Side-chain edits to a minibinder against ALKBH2

The target was the DNA oxidative demethylase ALKBH2 from Protostomia.

Target sequence: MLKIFFQVAFGDDGLSYKFSGNCLPSKPWETCPIIFELKKCVESVVGCSFNFVLVNRYKDGSDHMGEHRDDEKELDTQAPIASLSFGAVREFAFRHMDSRGKNAKSNIPKQKIDLYPGSLLLMEYPTNKFWYHSLPARKNVFGVRVNLTFRKMIKL

Starting binder sequence: MRDDYPVRLYDGEFFYVVPDDIPEADYEREARAALRRLHRDVFGDDDGVDTLPIPARPRRRRVRVGR

Predicted structure:
Amino acid sequence: MLKIFFQVAFGDDGLSYKFSGNCLPSKPWETCPIIFELKKCVESVVGCSFNFVLVNRYKDGSDHMGEHRDDEKELDTQAPIASLSFGAVREFAFRHMDSRGKNAKSNIPKQKIDLYPGSLLLMEYPTNKFWYHSLPARKNVFGVRVNLTFRKMIKL
Amino acid sequence: MRDDYPVRLYDGEFFYVVPDDIPEADYEREARAALRRLHRDVFGDDDGVDTLPIPARPRRRRVRVGR
């Protein structure tokens, strides 16, 4: 999986995000009160608690996120992932695992969703099991986008 | 499992942290201040924030089920 953007994390003590052999430790919630307030707002809408957030900044349309599934062992797979977007509109893409590649065994249509500022995208079980997601590069987008991906993590 | 709609999207809602008692006339300024504070606190700069559009103040929540 290819990620081209800047990233920080906030969360409960001791949690970290592990990706491609890298470890991004969480910063305490108190170091960024506005993130904690957004967490409470998202929890109120979704109806479940989160203990971790990834904050991604895409400086313009050249920053992108390659196709992947969130496969960290620390992720509670039964809890939803809530993605809150700010800034420039960007297209988010989902592709079913059975429709990937030249030898695809199904023709399930790709799903494309424009993520407007202030929108909340909720990915619930089992979507991350069957669907790959990406944020494709868009050379005609010049504005910055910030995405807050709230998750429930478990300590192993 | 039914997978025609892989996610739920809450559109028409806006999640800026602006106190409810802020008058409507001040909303855009306070929302941009909150967005600028977010950028500064997280990334150490607020480059590009002043040119971003601020969506209208949320009036109610709307849930769109994708199934």
């Amino acid at each position: 999986m290819l990620k081209i953007f800047f990233q920080v994390a906030f969360g409960d003590d001791g949690l970290s995000y592990k990706f491609s052999g890298n470890c991004l430790p969480s910063k305490p919630w108190e170091t960024c009160p506005i993130i904690f307030e957004l967490k409470k707002c998202v929890e109120s809408v979704v109806g479940c608690s989160f203990n971790f957030v990834l904050v991604n900044r895409y400086k313009d349309g050249s920053d992108h996120m390659g196709e992947h599934r969130d496969d960290e062992k620390e992720l509670d797979t039964q809890a939803p992932i809530a993605s809150l977007s700010f800034g420039a509109v960007r297209e988010f893409a989902f592709r079913h695992m059975d429709s990937r590649g030249k030898n695809a065994k199904s023709n399930i249509p790709k799903q494309k969703i424009d993520l407007y500022p202030g929108s909340l995208l909720l990915m619930e079980y089992p979507t991350n099991k069957f669907w790959y997601h990406s944020l494709p590069a868009r050379k005609n987008v010049f504005g910055v986008r910030v995405n807050l991906t709230f998750r429930k993590m478990i300590k192993l | 499992m039914r997978d025609d709609y892989p996610v739920r999207l809450y559109d028409g809602e806006f999640f800026y942290v602006v106190p409810d008692d802020i008058p409507e006339a001040d909303y855009e300024r306070e929302a941009r201040a909150a967005l600028r504070r977010l950028h500064r606190d997280v990334f150490g700069d607020d480059d590009g924030v002043d040119t971003l559009p601020i969506p209208a103040r949320p009036r109610r929540r709307r849930v769109r089920v994708g199934r």

All structures and binding effects were predicted by computation, and none was measured.

The first mutant changed binder tyrosine 10 to tryptophan, tyrosine 16 to valine and valine 42 to histidine. Tyr10 had rested on target Val45, Leu120 and Leu122, Tyr16 on target Phe86, and Val42 on target Phe10, Ile35 and Val55. Predicted affinity decreased, so the starting design remained the baseline. No reliable complex emerged, though polar histidine may have suited its hydrophobic surroundings poorly.

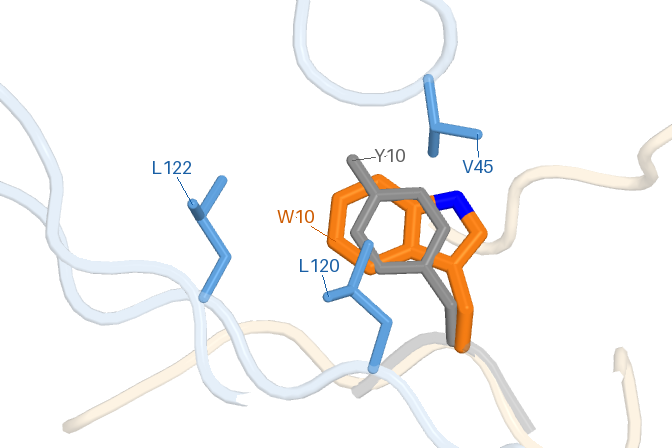
Tyrosine 10 to tryptophan, with the old side chain gray, the new one orange, and target Val45, Leu120 and Leu122 blue. Each close-up shows one of several predicted models, with close polar atoms joined by dashes; some don't hold up in repeat predictions, and the text doesn't count them.

Next came phenylalanine 15 to leucine, arginine 37 to isoleucine and valine 42 to proline. Binder Phe15 had contacted target Val45, Leu84 and Leu120, while Arg37, on the same helix as Val42, grazed target Ile34. This mutant scored far below the baseline and could not be placed with confidence. Proline probably disturbed the helix, and leucine offered less surface than phenylalanine.

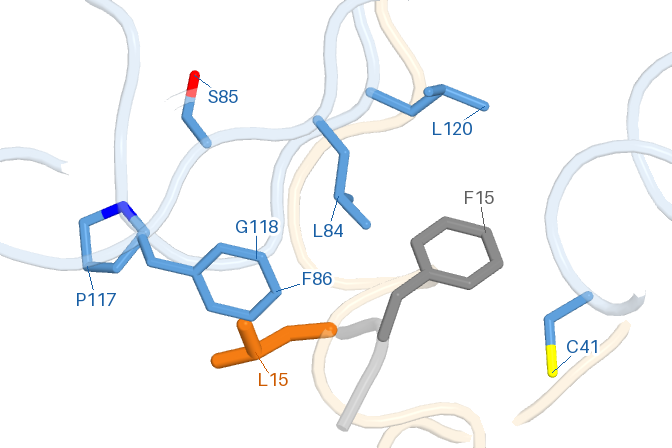
Phenylalanine 15 to leucine, near target Leu84, Phe86 and Leu120.

Another mutant combined valine 7 to isoleucine, phenylalanine 15 to serine and phenylalanine 43 to asparagine. Binder Val7 had touched target Phe94 and Leu121 through Met123, and Phe43 had met target Val55, Arg57 and Val146. Predicted affinity was lower. The binding mode was uncertain, but exchanging two rings for small polar groups plausibly cost hydrophobic packing.

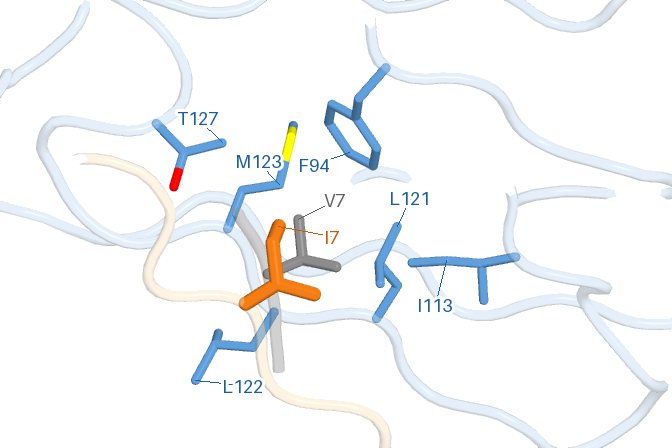
Valine 7 to isoleucine, near target Phe94, Leu121 and Met123.

Valine 7 to tryptophan and valine 42 to methionine revisited two hydrophobic contacts, alongside aspartate 47 to glutamate at the edge of target Val144. Predicted affinity increased, and all three edits entered the baseline. Trp7 lay against target Phe94, Ile113 and Leu121 and hydrogen-bonded to Gln111. Met42 kept valine's partners, Glu47 stayed peripheral, and binder His39 gained a hydrogen bond to target Arg57. Tryptophan, a broad ring with a hydrogen-bond donor, was a likely contributor, though it was not tested alone.

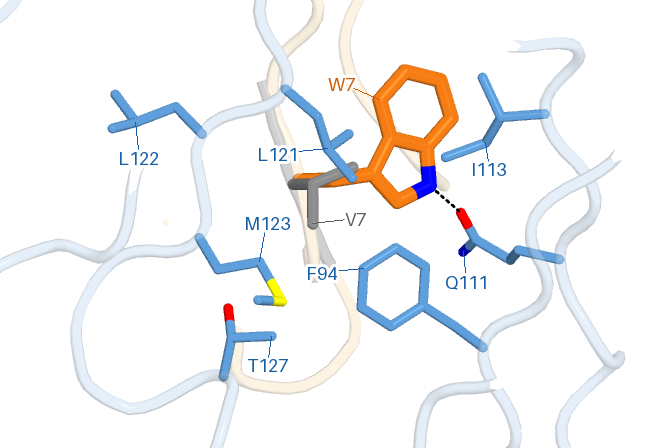
Valine 7 to tryptophan, near target Phe94, Gln111, Ile113 and Leu121.

Aspartate 3 to glutamate, phenylalanine 14 to glutamine and methionine 42 to glutamine followed. Binder Asp3 had touched target Phe130, Phe14 had brushed target Gly118, and Met42 had covered the patch around target Phe10. The modelled interface deteriorated sharply, leaving no dependable pose. Glutamine resembles methionine in size, so its polarity may have been one problem.

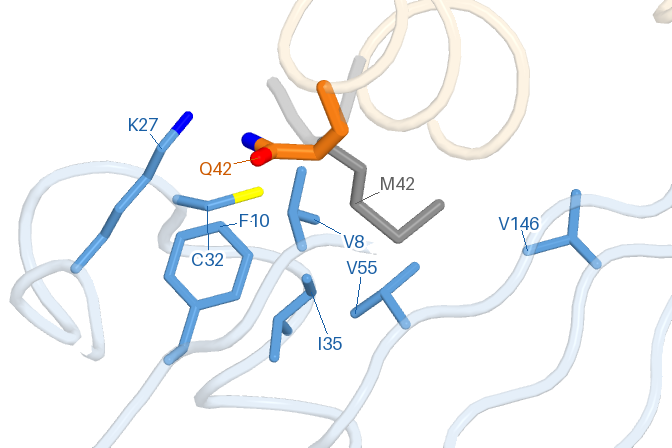
Methionine 42 to glutamine, near target Phe10, Ile35 and Val55.

The edits aspartate 4 to isoleucine, tyrosine 5 to isoleucine and threonine 51 to valine replaced residues that only skimmed target Trp131, Thr127 and Val144, respectively. Together they were expected to reduce affinity. The isoleucines remained marginal, Val51 had no lasting partner, and binder Leu35 and His39 lost their contacts with target Phe86 and Arg57. Extra hydrophobicity at the rim apparently bought no packing.

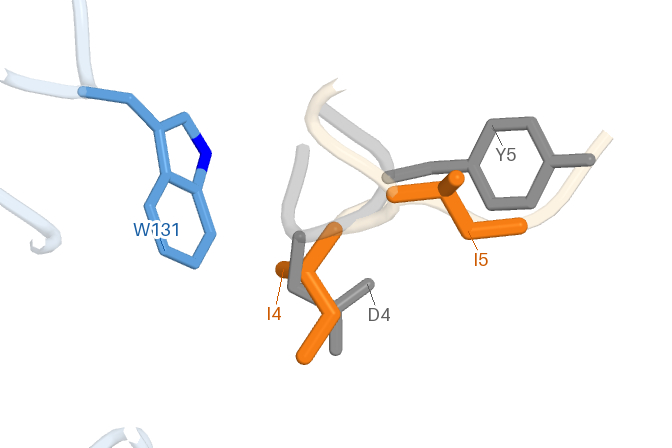
Aspartate 4 and tyrosine 5, each to isoleucine, near target Trp131.

The next mutant carried aspartate 3 to methionine, aspartate 11 to leucine and leucine 35 to tyrosine. The old residues had met target Phe130, Ser119 (faintly) and Phe86, respectively. Predicted affinity was essentially unchanged, and the baseline stayed. Met3 had no stable contact, Leu11 remained marginal, and Tyr35 took over leucine's place on target Phe86, suggesting room for a ring.

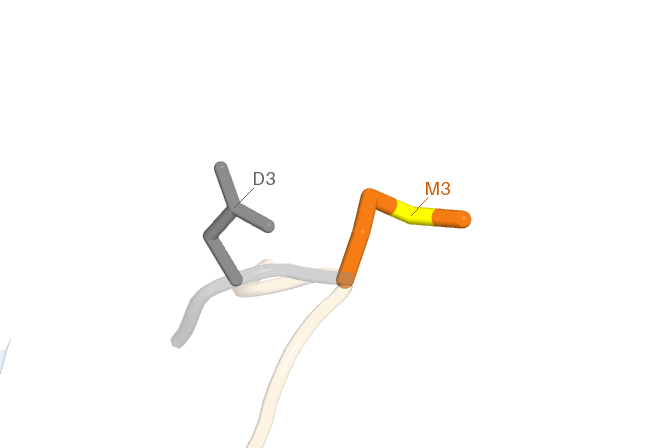
Aspartate 3 to methionine, with the old binder overlaid on the new pose and no target residue close enough to draw.

Leucine 35 to phenylalanine came with histidine 39 to phenylalanine and methionine 42 to valine. These helix residues had engaged target Phe86, Arg57 and the Phe10 patch, respectively. The mutant scored above the baseline and replaced it. Phe35 stayed on target Phe86, Phe39 traded a hydrogen bond for packing against target Arg57, Val144 and Val146, and the restored Val42 also reached target Val8. A nonpolar ring probably suited the target's valines and the flat face of its arginine, although the edits were not separated.

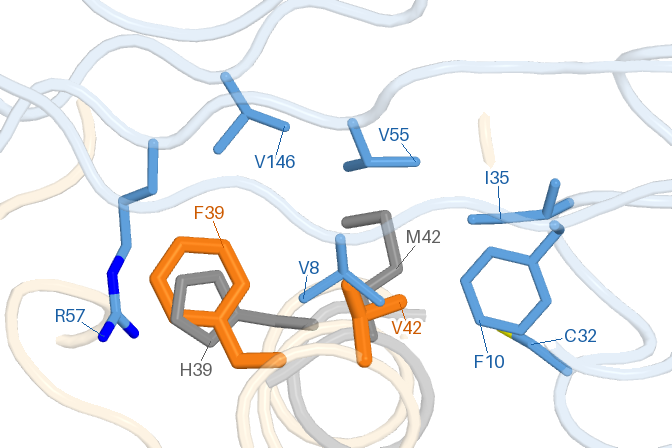
Methionine 42 to valine and histidine 39 to phenylalanine, near target Phe10, Val55, Arg57 and Val146.

Tyrosine 10 to threonine, phenylalanine 15 to tryptophan and arginine 59 to tryptophan were then combined. Binder Tyr10 and Phe15 had shared target Val45 and Leu120, while Arg59 had no regular partner. Predicted affinity decreased. Thr10 kept only the backbone hydrogen bond to target Leu120, Trp15 moved to target Phe86, and Trp59 found no steady contact. Threonine was perhaps too short, and tryptophan too bulky for phenylalanine's pocket.

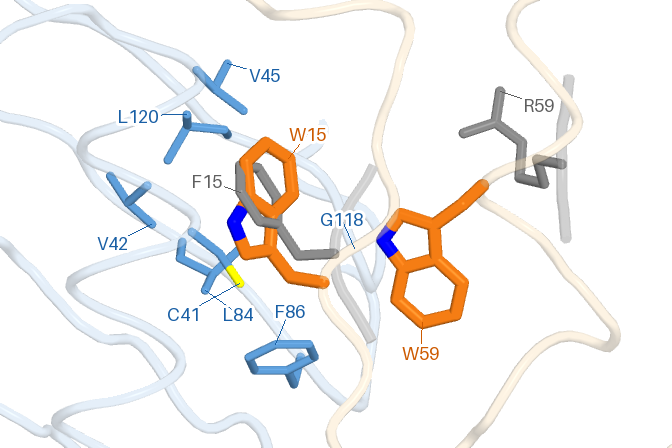
Phenylalanine 15 and arginine 59, each to tryptophan, with target Val45, Phe86 and Leu120.

Another mutant changed proline 6 to histidine, aspartate 41 to phenylalanine and phenylalanine 43 to threonine. Pro6 had lain against target Phe94, Gln111 and Trp131, Asp41 against target Cys32, and Phe43 against target Phe6, Val8, Val55 and Arg57. Predicted affinity was much lower. His6 shifted to target Glu124 and Pro126, and neighbouring Trp7 lost target Phe94 and Gln111. Phe41 kept aspartate's partner, but Thr43 reached neither target valine. Two separate patches seemed to suffer at once.

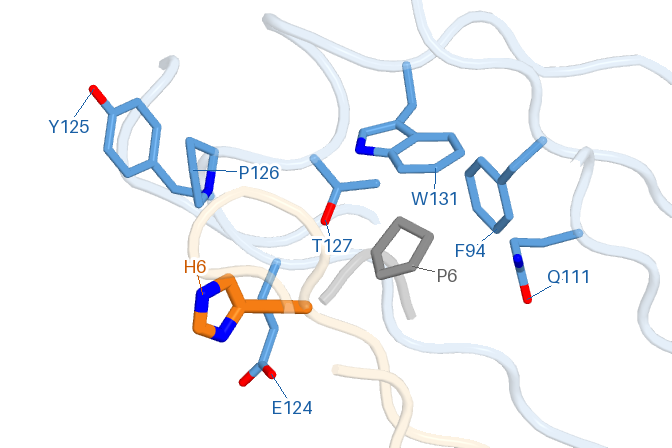
Proline 6 to histidine, near target Phe94, Glu124, Pro126 and Trp131.

Phenylalanine 15 to arginine was joined by valine 42 to isoleucine and leucine 52 to valine. The old residues had occupied the target's Leu84 pocket, its Phe10 patch, and its surface at Gly87 and Val144, respectively. The modelled interface deteriorated. Arg15 disengaged while binder Phe14 moved into the pocket, Ile42 retained only target Ile35, and Val52 met target Gly87 and Gly143. The hydrophobic pocket probably disfavored a charge.

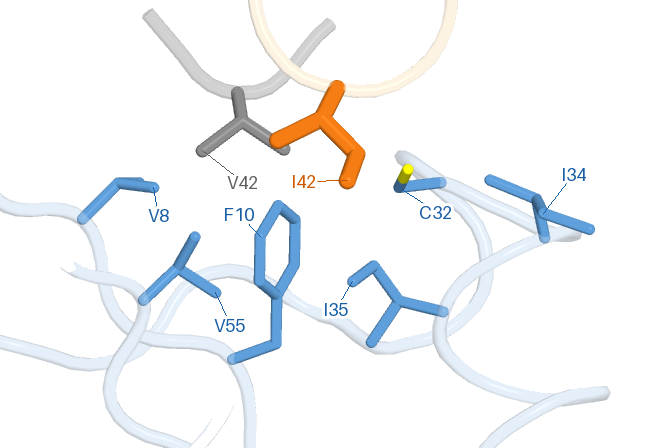
Valine 42 to isoleucine, near target Val8, Phe10, Ile35 and Val55.

Aspartate 41 to isoleucine, on its own, altered the residue facing target Cys32. Predicted affinity held about level, and the edit was not kept. Ile41 touched the same cysteine, suggesting that this contact did not need a charge.

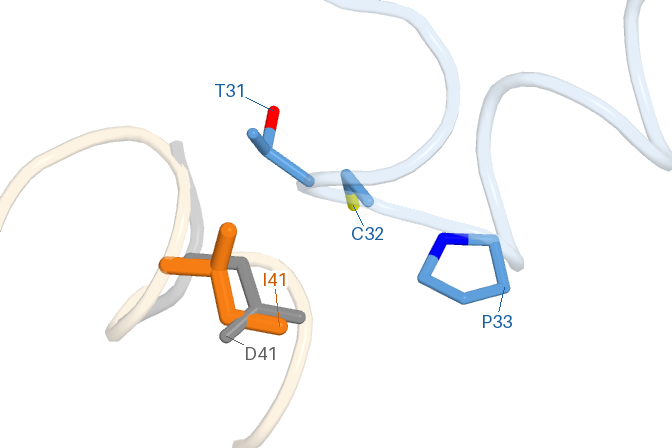
Aspartate 41 to isoleucine, near target Thr31, Cys32 and Pro33.

Alanine 34 to threonine enlarged a helix residue that scarcely reached target Ile34. The mutant scored on a par with the baseline, which was retained. Thr34 did pack against that isoleucine, so an added contact need not raise predicted affinity.

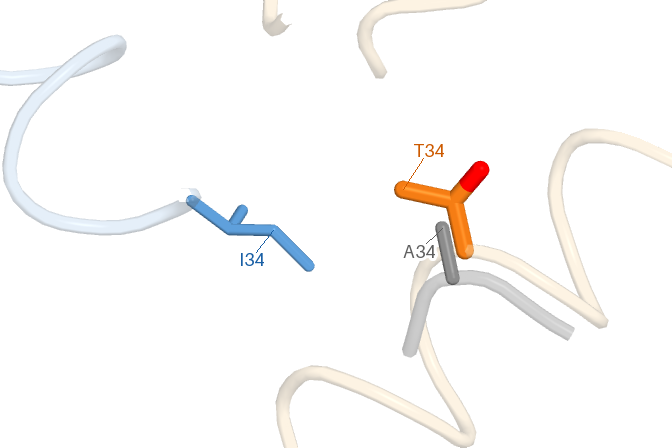
Alanine 34 to threonine, near target Ile34.

Valine 17 to leucine lengthened a loop side chain resting on target Phe86. The edit was expected to leave affinity much the same and was set aside. Leu17 contacted target Leu38 instead, apparently an even hydrophobic trade.

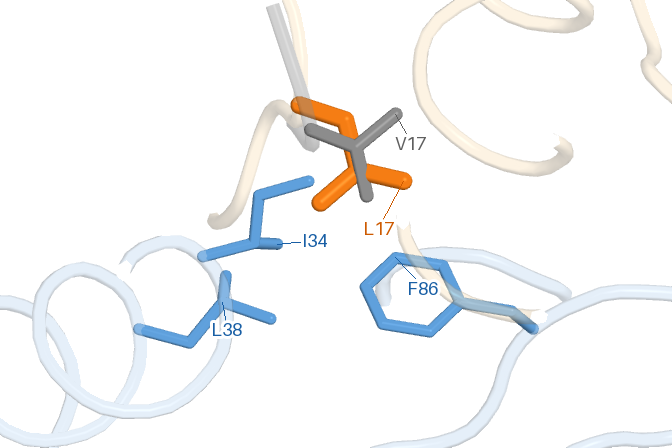
Valine 17 to leucine, near target Ile34, Leu38 and Phe86.

Tryptophan 7 to leucine, leucine 9 to isoleucine and phenylalanine 15 to arginine came next. Binder Trp7 and Leu9 had shared target Leu121, while Phe15 filled its pocket. Predicted affinity was lower. Leu7 and Ile9 both found hydrophobic partners, but leucine could not supply the hydrogen bond to target Gln111, and Arg15 again made no lasting contact. Losing either ring could have contributed.

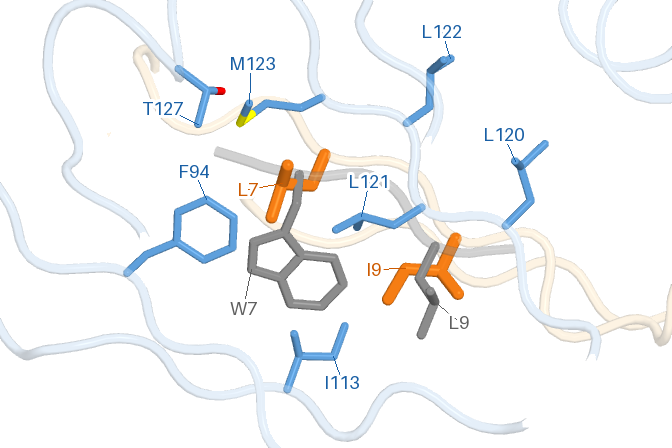
Tryptophan 7 to leucine and leucine 9 to isoleucine, near target Phe94, Ile113 and Leu121.

Tyrosine 16 to arginine changed a loop residue in glancing contact with target Leu38. Predicted affinity was higher, and this mutant became the baseline. Arg16 only brushed target Leu38 and Phe86, while binder Val17 gained target Ile34 and binder Val42 lost target Ile35. The gain belonged to this single edit, but the contacts did not clearly explain it.

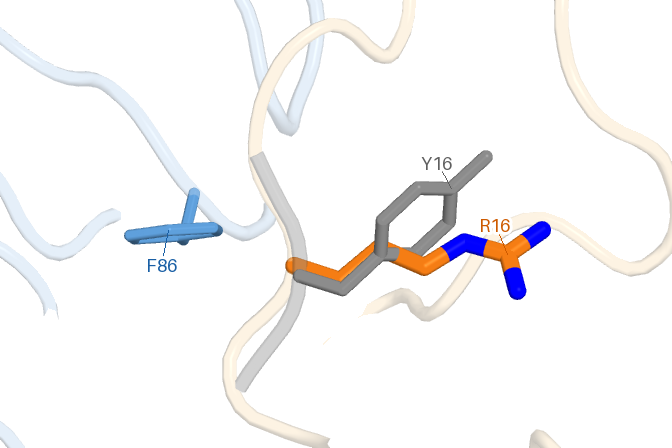
Tyrosine 16 to arginine, near target Phe86.

Phenylalanine 14 to valine was combined with arginine 37 to tyrosine and aspartate 45 to lysine. Phe14 had made a backbone hydrogen bond to target Gly118, Arg37 had grazed target Ile34, and Asp45 had formed a salt bridge with target Arg57. Predicted affinity decreased steeply. Tyr37 reached target Thr31 and Cys32, but the salt bridge vanished, as did the backbone bonds from binder positions 14 and 15. Lysine may also have been repelled by the target's arginine.

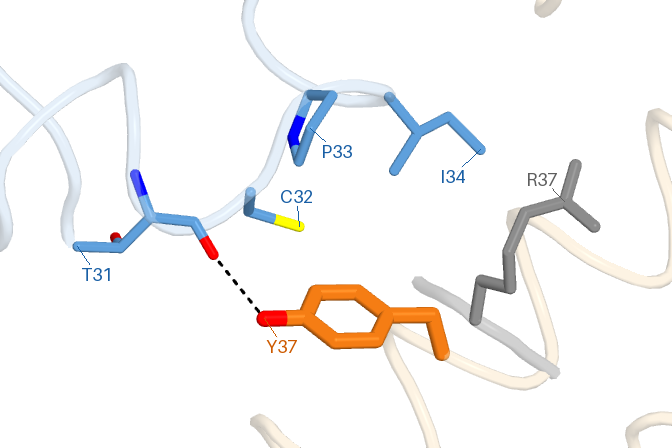
Arginine 37 to tyrosine, near target Thr31, Cys32 and Ile34.

A further mutant carried proline 6 to valine, leucine 9 to isoleucine and tyrosine 10 to arginine. Pro6 had leaned on target Trp131, Leu9 on target Leu121, and Tyr10 on target Val45 and Leu120. The mutant scored far below the baseline. Although Ile9 added target Ile113, Val6 and Arg10 no longer packed against target Trp131 and Leu120, and the backbone bonds to target Gly118 were lost. Proline's rigidity and tyrosine's ring may have helped seat this stretch.

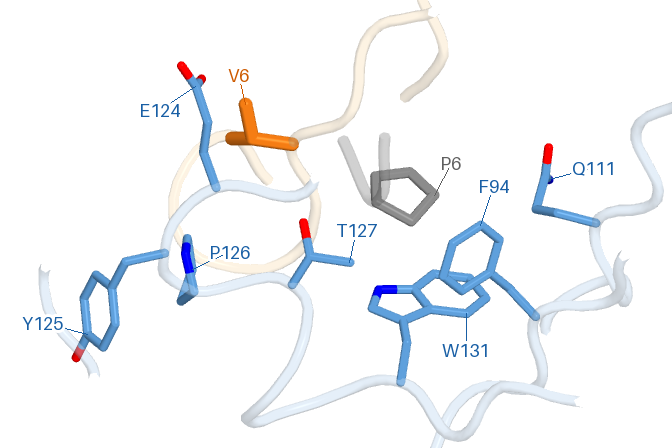
Proline 6 to valine, near target Thr127 and Trp131.

Phenylalanine 15 to isoleucine accompanied phenylalanine 35 to tyrosine and leucine 38 to alanine. The old residues had contacted the target's Leu84 pocket, Phe86 and Ile34, respectively. These edits were expected to reduce affinity greatly. Ile15 left the pocket for target Leu38, Tyr35 lost target Phe86, and Ala38 still touched target Ile34. Since Tyr35 had been tolerated in another background, the smaller side chains at 15 and 38 were the likelier causes.

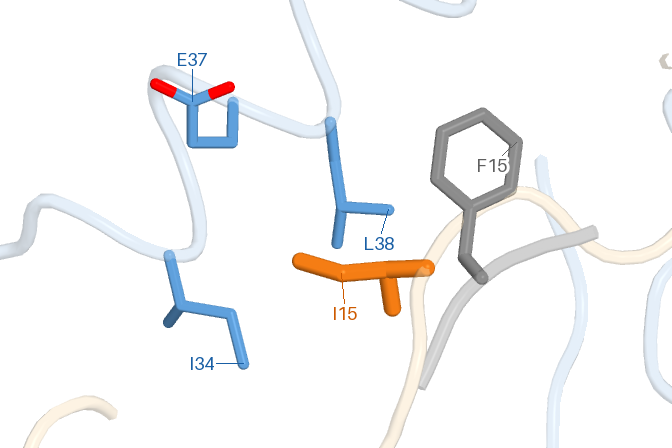
Phenylalanine 15 to isoleucine, with the old binder overlaid on the new pose, near target Ile34, Glu37 and Leu38.

The best design overall was the baseline carrying valine 7 to tryptophan, tyrosine 16 to arginine, leucine 35 to phenylalanine, histidine 39 to phenylalanine and aspartate 47 to glutamate. Its predicted affinity was far higher than that of the start, and its interface was modelled with confidence.

Final binder sequence: MRDDYPWRLYDGEFFRVVPDDIPEADYEREARAAFRRLFRDVFGDDEGVDTLPIPARPRRRRVRVGR

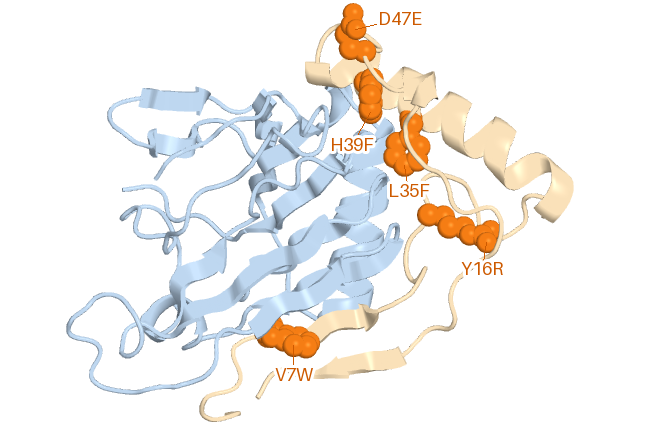
The whole final complex, with the target pale blue, the binder pale orange and side chains that differ from the start as orange spheres.

Against this target, the predictions favored hydrophobic side chains arranged around backbone pairing, with binder Arg8 and Tyr10 bonded to the target strand at Leu122 and Leu120. Nearby, they favored proline at binder position 6, tryptophan at 7 against target Phe94 and Gln111, and a tyrosine ring at 10. Phenylalanine at 15 filled the pocket of target Cys41, Val42, Val45, Leu84 and Leu120, and every mutant replacing it scored lower, though each carried other edits too.

Along the binder helix, the predictions favored phenylalanine at 35 against target Phe86, phenylalanines at 39 and 43 around target Arg57, and a nonpolar valine or methionine at 42. In the loops, aspartate at 45 paired with that same arginine, and arginine was preferred at 16 for unclear reasons. The changes to avoid, inferred from combined edits, were polar or charged residues in the hydrophobic patches, resizing the ring at 15, proline within the helix, and a positive charge facing target Arg57. Added hydrophobic bulk at the rim generally brought no predicted benefit.